# Mutating a nanobody against a DUF1289 protein

The starting design is a 122-residue nanobody that sits against a helix of its target, a DUF1289 domain-containing protein from Acetobacteraceae.

Target: MAGMASPCIDICKYDEETGWCLGCGMTRKDKKHWKKEKERRPDIRSALPDRMVALAAAGHRIGKDAKRKKA

Starting design: QVQLQESGGGLVQAGGSLRLSCAASGNIDSSDNNGWYRQAPGKERELVAGITASGRTYYADSVKGRFTISRDNAKNTVYLQMNSLKPEDTAVYYCAVFTYDLELGDFEFYYWGQGTQVTVSS

Backbone model:
């Protein structure tokens, strides 16, 4: 777990229905736990890929694309 | 190594139903998503529905309440039940095995089927 980079990419946009960050999939609570409780990091990280897929399926711009204005 | 074979497509009147099947021949990583994508002429391929190894399902907003994804692990087969079909659902439907890679920040697709045509007439 040491050396595992945080999934957070400094995007402050969240899906209202799930609470998942559009940039990384973490909730606000997950981000707090990531910072304060290192033992939770593996469980938090393992859930994120599925959340990102679900956000994309719902039509959200996700990951780094969550910052971008419409072209 | 793994081949995905779709079946169950065809022509159907609006309001009708179809059930698509995707049979896999080979070992699939249990941590990956199985899912259905579709591509209409002139449009980009889009995710329709997916199911994880743990059984979590997710759907595009345009199909929620009408489509249901399921999996039969004994038969290594994923299904898409499509109800209340609309002309807008007309597309080639593809089965896929994939994940979202946090380090890449993008989807990673391991296997695709060849596609099955679904045509919904008015």
């Amino acid at each position: 777990m040491a050396g595992m980079a945080s999934p957070c990419i400094d995007i402050c946009k969240y899906d209202e229905e799930t609470g998942w960050c559009l940039g990384c999939g973490m909730t606000r609570k997950d981000k707090k736990h990531w910072k304060k409780e290192k033992e939770r990091r593996p469980d938090i990280r393992s859930a994120l890929p599925d959340r990102m897929v679900a956000l994309a399926a719902a039509g959200h711009r996700i990951g780094k694309d969550a910052k971008r204005k419409k072209a | 190594q793994v081949q995905l074979q779709e079946s169950g497509g065809g022509l159907v009147q609006a309001g009708g139903s179809l059930r698509l099947s995707c049979a896999a021949s080979g070992n699939i990583d249990s941590s990956d998503n199985n899912g259905w994508y579709r591509q209409a002429p002139g449009k980009e391929r889009e995710l329709v529905a997916g199911i994880t190894a743990s059984g979590r399902t997710y759907y595009a907003d345009s199909v929620k309440g009408r489509f249901t994804i399921s999996r039969d692990n004994a038969k290594n087969t994923v299904y898409l039940q499509m109800n209340s079909l609309k002309p807008e659902d007309t597309a080639v439907y593809y089965c896929a095995v994939f994940t979202y890679d946090l380090e890449l920040g993008d989807f990673e697709f391991y296997y695709w089927g060849q596609g099955t045509q679904v045509t919904v007439s008015s």

All structures and binding outcomes here are computed predictions, not measurements. Numbering runs sequentially along each chain, without an antibody scheme.

The binder's CDR3 lays Phe98, Tyr100, Leu102 and Phe107 on a largely hydrophobic surface, while its Glu103 forms a salt bridge with target Arg45. In CDR2, Thr52 meets target Asp50, and Tyr58 covers target Val53 and Ala54. Framework residues Leu47 and Asp61 rest on target Ala57 and Ala58, respectively.

Round 1. Binder Tyr59 grazes target Ala57 and Ala58; binder Phe107 covers target Val53, Ala56 and Ile62. Does Y59K/F107Y leave affinity intact? Prediction: No, computed affinity drops, and the starting design stays. No reliable pose emerges. A hydroxyl may suit Phe107's nonpolar site poorly, but Y59K could also be responsible.

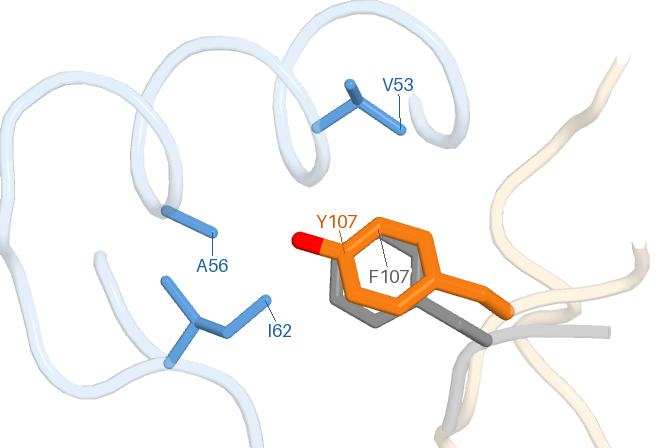
F107Y beside target Val53, Ala56 and Ile62, with the old side chain gray, the new one orange and target residues blue. The close-ups each come from a single predicted structure, whose polar contacts are dashed; the description keeps to bonds found in a majority of the models.

Round 2. Binder Tyr100 lies against target Pro49, Met52 and Ile62; binder Asn34, Ser54 and Glu108 make no lasting contact. Does the N34T/S54T/Y100W/E108K variant hold the target more tightly? Prediction: Seemingly yes, and it becomes the best design so far. Trp100 additionally reaches target Gly63, and Thr54 brushes target Asp50. The larger ring may help, though no mutation can be credited separately.

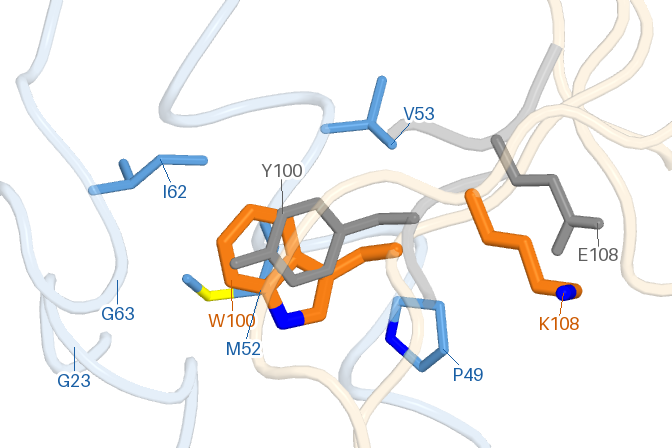
Y100W/E108K, with target Pro49, Met52, Ile62 and Gly63.

Round 3. Binder Leu102 contacts target Arg45, Leu48 and Pro49; binder Ser31 has no regular partner. Does S31N/L102I retain, exceed or fall short of the binding of the best design so far? Prediction: It retains it, and is set aside. Ile102 trades target Leu48 for Pro7, and the binder's Leu104 gains a backbone hydrogen bond to target Lys64, perhaps an even exchange.

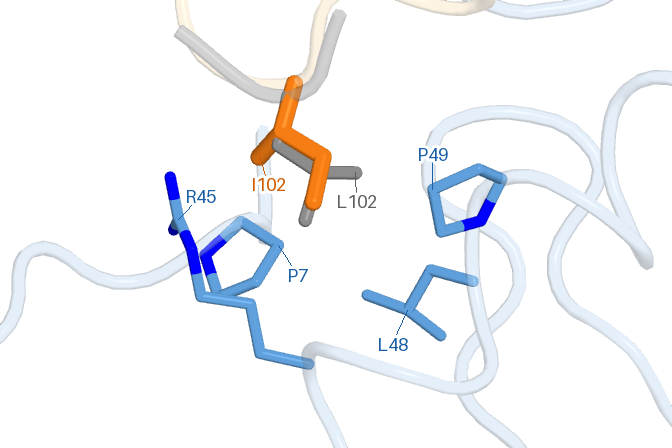
L102I among target Pro7, Arg45, Leu48 and Pro49.

Round 4. Binder Tyr110, in CDR3, does not consistently touch the target. Is Y110H predicted to bind more strongly? Prediction: No, it appears comparable and is not kept. His110 is equally uninvolved, which probably explains the result despite some shifted contacts elsewhere.

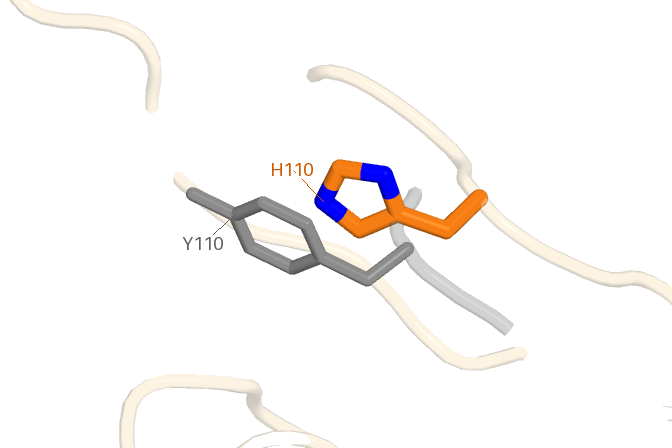
Y110H, with no target residue close enough to draw.

Round 5. Binder Tyr58 covers target Val53, Ala54 and Ala57, while binder Leu102 and Glu103 engage target Arg45 and Phe107 occupies its nonpolar patch. Would Y58M/L102V/E103Q/F107I be a stronger or weaker candidate? Prediction: Weaker, it seems, so it is dropped. Val102 adds target Pro7, but Met58 keeps only target Val53, Gln103 loses the salt bridge, and Ile107 disengages. Any of these losses could matter.

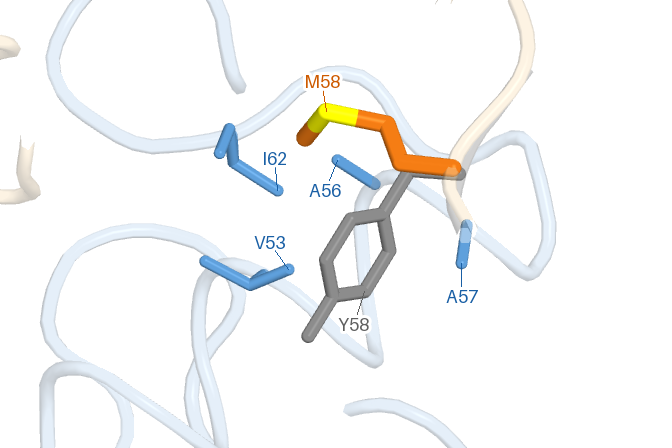
Y58M near target Val53, Ala56, Ala57 and Ile62, with the old binder laid onto the new pose.

Round 6. Binder Thr54 lightly touches target Asp50. Does T54V leave affinity intact? Prediction: Yes, modelled affinity is intact, though threonine stays. Valine replaces the hydroxyl with a methyl and loses the contact, which apparently contributes little in this design.

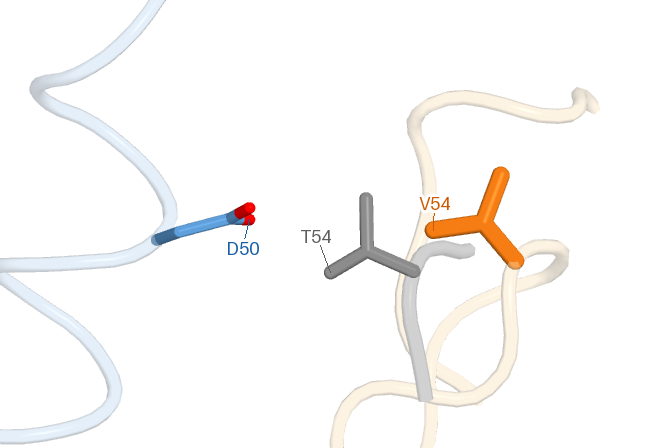
T54V beside target Asp50.

Round 7. Binder Arg56, in CDR2, skims target Trp20; Asp106, in CDR3, has no stable contact. Does R56S/D106E grip the target more tightly? Prediction: Seemingly yes, and both mutations are carried forward. Ser56 just reaches target Asp50, and Glu106 target Lys64. Hydrogen bonds appear from binder Thr54 to target Asp50 and between the backbones of binder Gly105 and target Lys64. Serine may let CDR2 settle closer, while the longer acid may better reach the lysine.

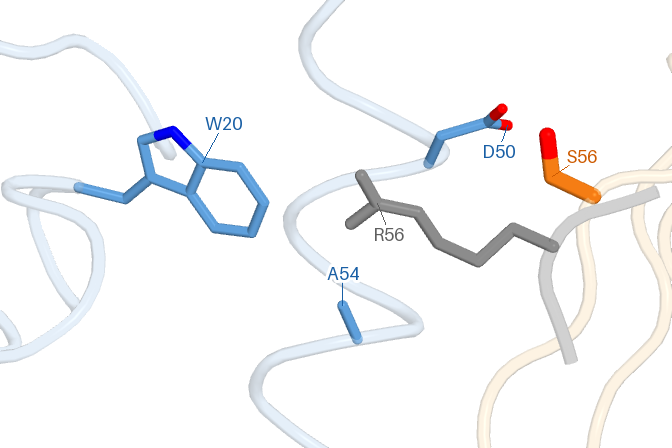
R56S near target Trp20, Asp50 and Ala54.

Round 8. Binder Trp100 spans target Pro49, Met52, Ile62 and Gly63. Does W100I match, exceed or fall short of the best design so far? Prediction: It matches it, and tryptophan stays. Ile100 keeps only target Pro49 and Met52, but binder Ser56 and Tyr58 gain hydrogen bonds to target Asp50, possibly compensating.

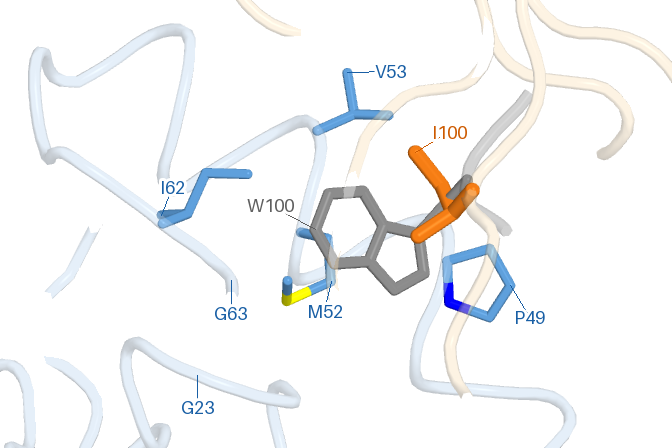
W100I against target Pro49, Met52, Ile62 and Gly63.

Round 9. Binder Thr52 and Thr54 hydrogen-bond to target Asp50, which binder Ser56 and Tyr58 also touch. Is T52Y/T54N/S56T/Y58I expected to bind more strongly? Prediction: No, it appears to bind far more weakly and is discarded. Tyr52 bonds to the backbone of Asp50, while the other mutated residues lose contact with it. Dismantling the hydroxyl cluster around this carboxylate is a plausible cause.

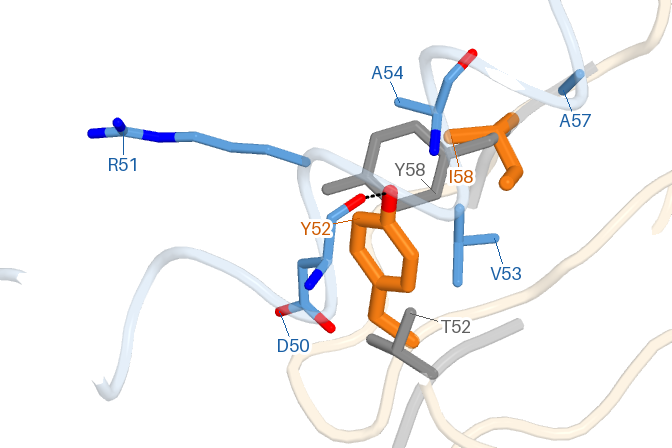
T52Y/Y58I along target Asp50, Val53, Ala54 and Ala57.

Round 10. Binder Thr54 bonds to target Asp50, and binder Phe107 rests on target Val53, Ala56 and Ile62. Would T54K/F107S make a stronger or weaker candidate? Prediction: Much weaker, it seems, and it is rejected. The variant finds no dependable pose. Serine probably leaves the hydrophobic patch uncovered, and lysine may be too long to replace threonine despite its complementary charge.

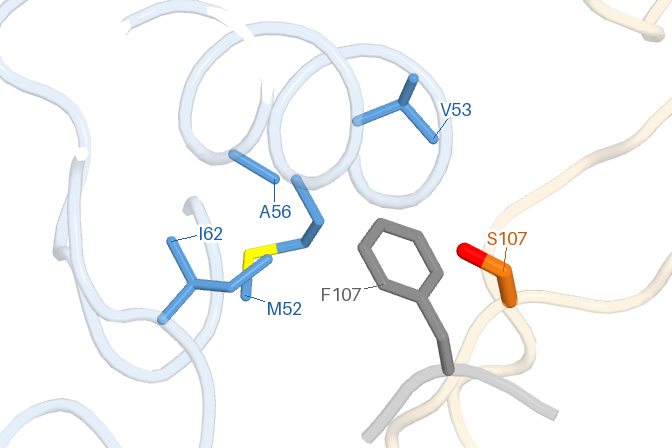
F107S facing target Met52, Val53, Ala56 and Ile62.

Round 11. Binder Tyr58 lies on target Asp50, Val53 and Ala54; binder Trp100 reaches from target Pro49 to Gly63. Does Y58F/W100Y preserve affinity? Prediction: No, computed affinity drops, so neither mutation is kept. Phe58 has the same partners, while Tyr100 loses target Gly63. Since W100I loses that contact without penalty, the missing hydroxyl at binder position 58 may matter, but the contacts do not settle it.

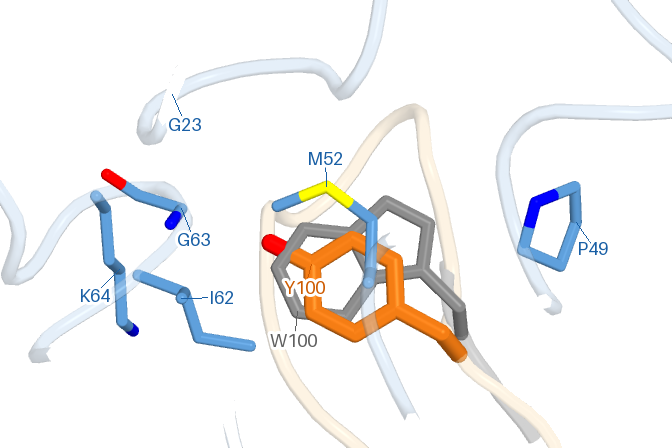
W100Y beside target Pro49, Met52, Ile62 and Gly63.

Round 12. Binder Ser56 and Tyr59 graze target Asp50 and Ala57, respectively. Does S56D/Y59M hold on more tightly? Prediction: Seemingly not; its modelled grip loosens, and it is dropped. Met59 still grazes target Ala57, but Asp56 puts a negative charge beside target Asp50, and binder Thr52, Thr54 and Gly105 lose their hydrogen bonds. Repulsion is the likely reason.

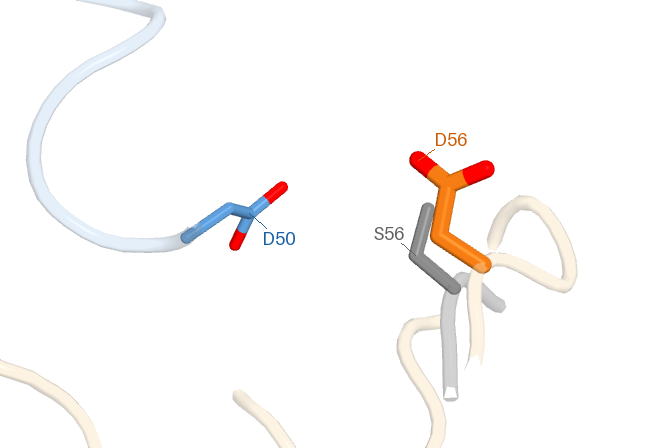
S56D next to target Asp50.

Round 13. Binder Ser56 sits at the edge of target Asp50. Does S56M retain, exceed or fall short of the binding of the best design so far? Prediction: It falls short, so serine stays. Met56 presses against target Trp20 and Asp50, yet binder Thr52 and Thr54 no longer bond to that aspartate. Bulk here seems to displace more useful polar contacts.

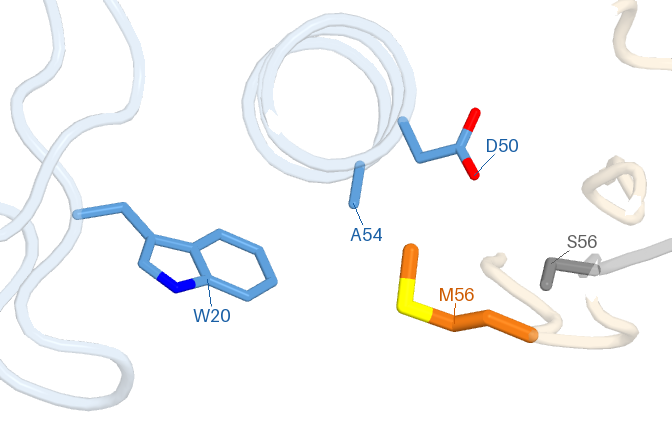
S56M near target Trp20, Asp50 and Ala54.

Round 14. Binder Thr99, in CDR3, makes no persistent target contact. Is T99S predicted to bind more strongly? Prediction: Yes, it appears to, and it becomes the best design so far. Ser99 also stays out of contact, but binder Phe107 now reaches target Met52. Removing a methyl may let the loop seat better.

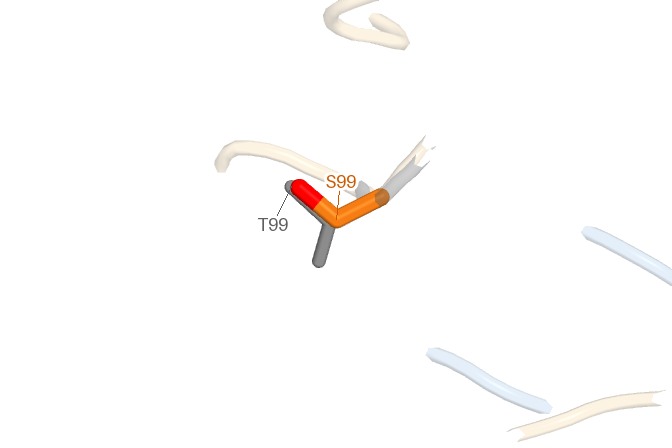
T99S, with no target residue near enough to show.

Round 15. Binder Phe107 covers target Met52, Val53, Ala56 and Ile62, and binder Leu102 meets target Arg45 and Leu48. Binder Tyr59 and Leu104 skim target Ala57 and Lys64, respectively. Would Y59H/L102Y/L104T/F107D be a stronger or weaker candidate? Prediction: Far weaker, it seems, and it is discarded. No convincing pose forms. Placing a charge on the hydrophobic patch is a likely cause, though the other mutations may contribute.

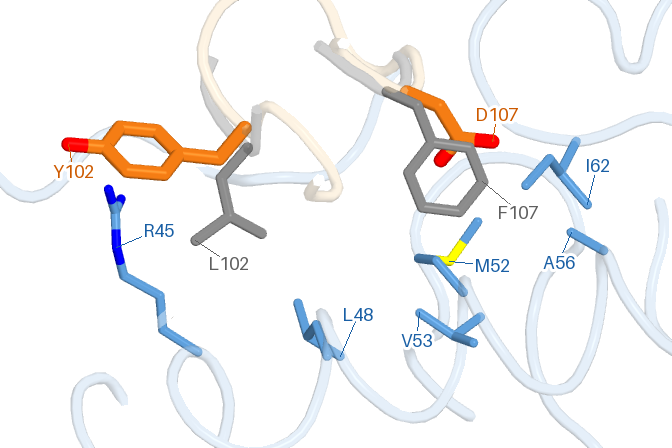
L102Y/F107D laid onto the earlier design's pose, with target Arg45, Leu48, Met52, Val53, Ala56 and Ile62.

Round 16. Binder Gly105 shares a backbone hydrogen bond with target Lys64, and binder Phe107 fills its patch. Does G105S/F107I leave affinity intact? Prediction: No, expected affinity drops, and the pair is not kept. Ser105 preserves the bond and adds target Ile9, but Ile107 touches only target Ile62, and binder Thr52 loses its contacts. Isoleucine may lack the reach of the aromatic ring.

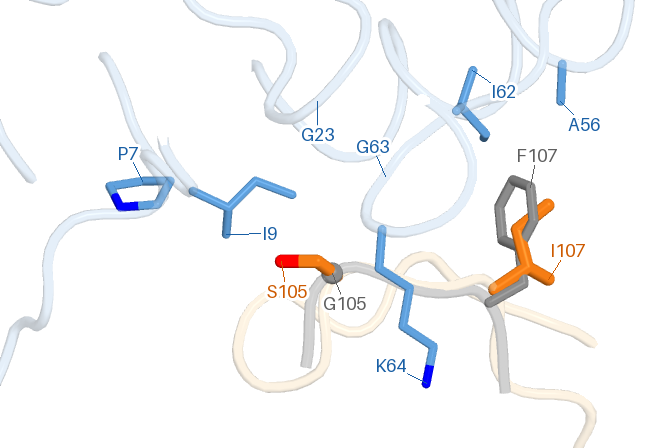
G105S/F107I near target Ile9, Ala56, Ile62 and Lys64.

Round 17. Binder Leu104 makes glancing contact with target Lys64. Does L104M hold the target more tightly? Prediction: Seemingly not; its modelled grip stays similar, and leucine remains. Met104 touches the lysine just as lightly, suggesting a peripheral position.

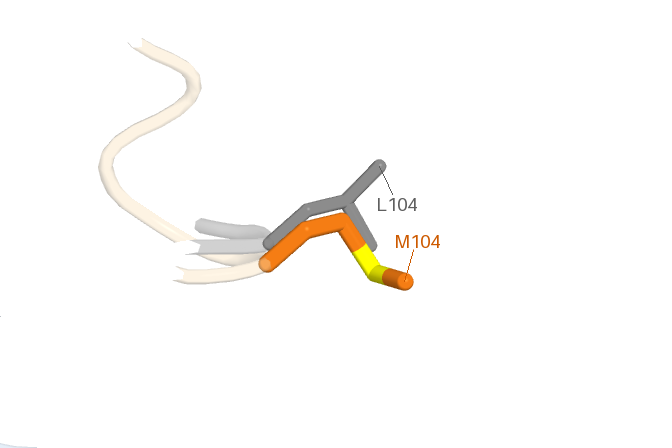
L104M, with no target residue close enough to draw.

The best design overall comes from round 14 and carries N34T/S54T/R56S/T99S/Y100W/D106E/E108K. It is predicted to bind far better than the starting design, with moderate confidence in its modelled interface.

Final design: QVQLQESGGGLVQAGGSLRLSCAASGNIDSSDNTGWYRQAPGKERELVAGITATGSTYYADSVKGRFTISRDNAKNTVYLQMNSLKPEDTAVYYCAVFSWDLELGEFKFYYWGQGTQVTVSS

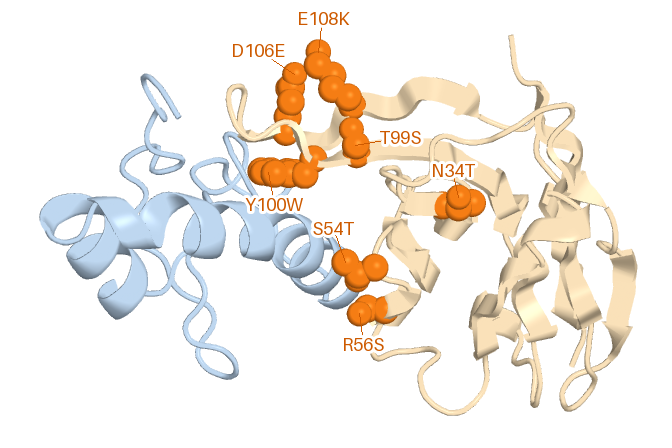
The final complex, with the target pale blue, the binder pale orange and side chains that differ from the start as orange spheres.

Against this target, the predictions favor hydrophobic cover for the helix and neighboring loop. Binder Phe107 serves target Met52, Val53, Ala56 and Ile62, and every variant replacing it fares worse, although each carries other mutations too. Binder position 100 accepts tryptophan or isoleucine over target Pro49 and Met52, and position 102 accepts leucine or isoleucine near target Arg45. Tyrosine appears preferable at binder position 58, over target Val53 and Ala54.

They also favor small hydroxyl-bearing side chains around target Asp50, supplied by binder Thr52, Thr54 and Ser56, and serine at position 99 within CDR3. In the final model, target Lys64 takes a backbone hydrogen bond from binder Gly105 and a salt bridge from binder Glu106. The predictions argue against bulk or negative charge at binder position 56, wholesale changes around target Asp50, and smaller or more polar substitutes for binder Phe107.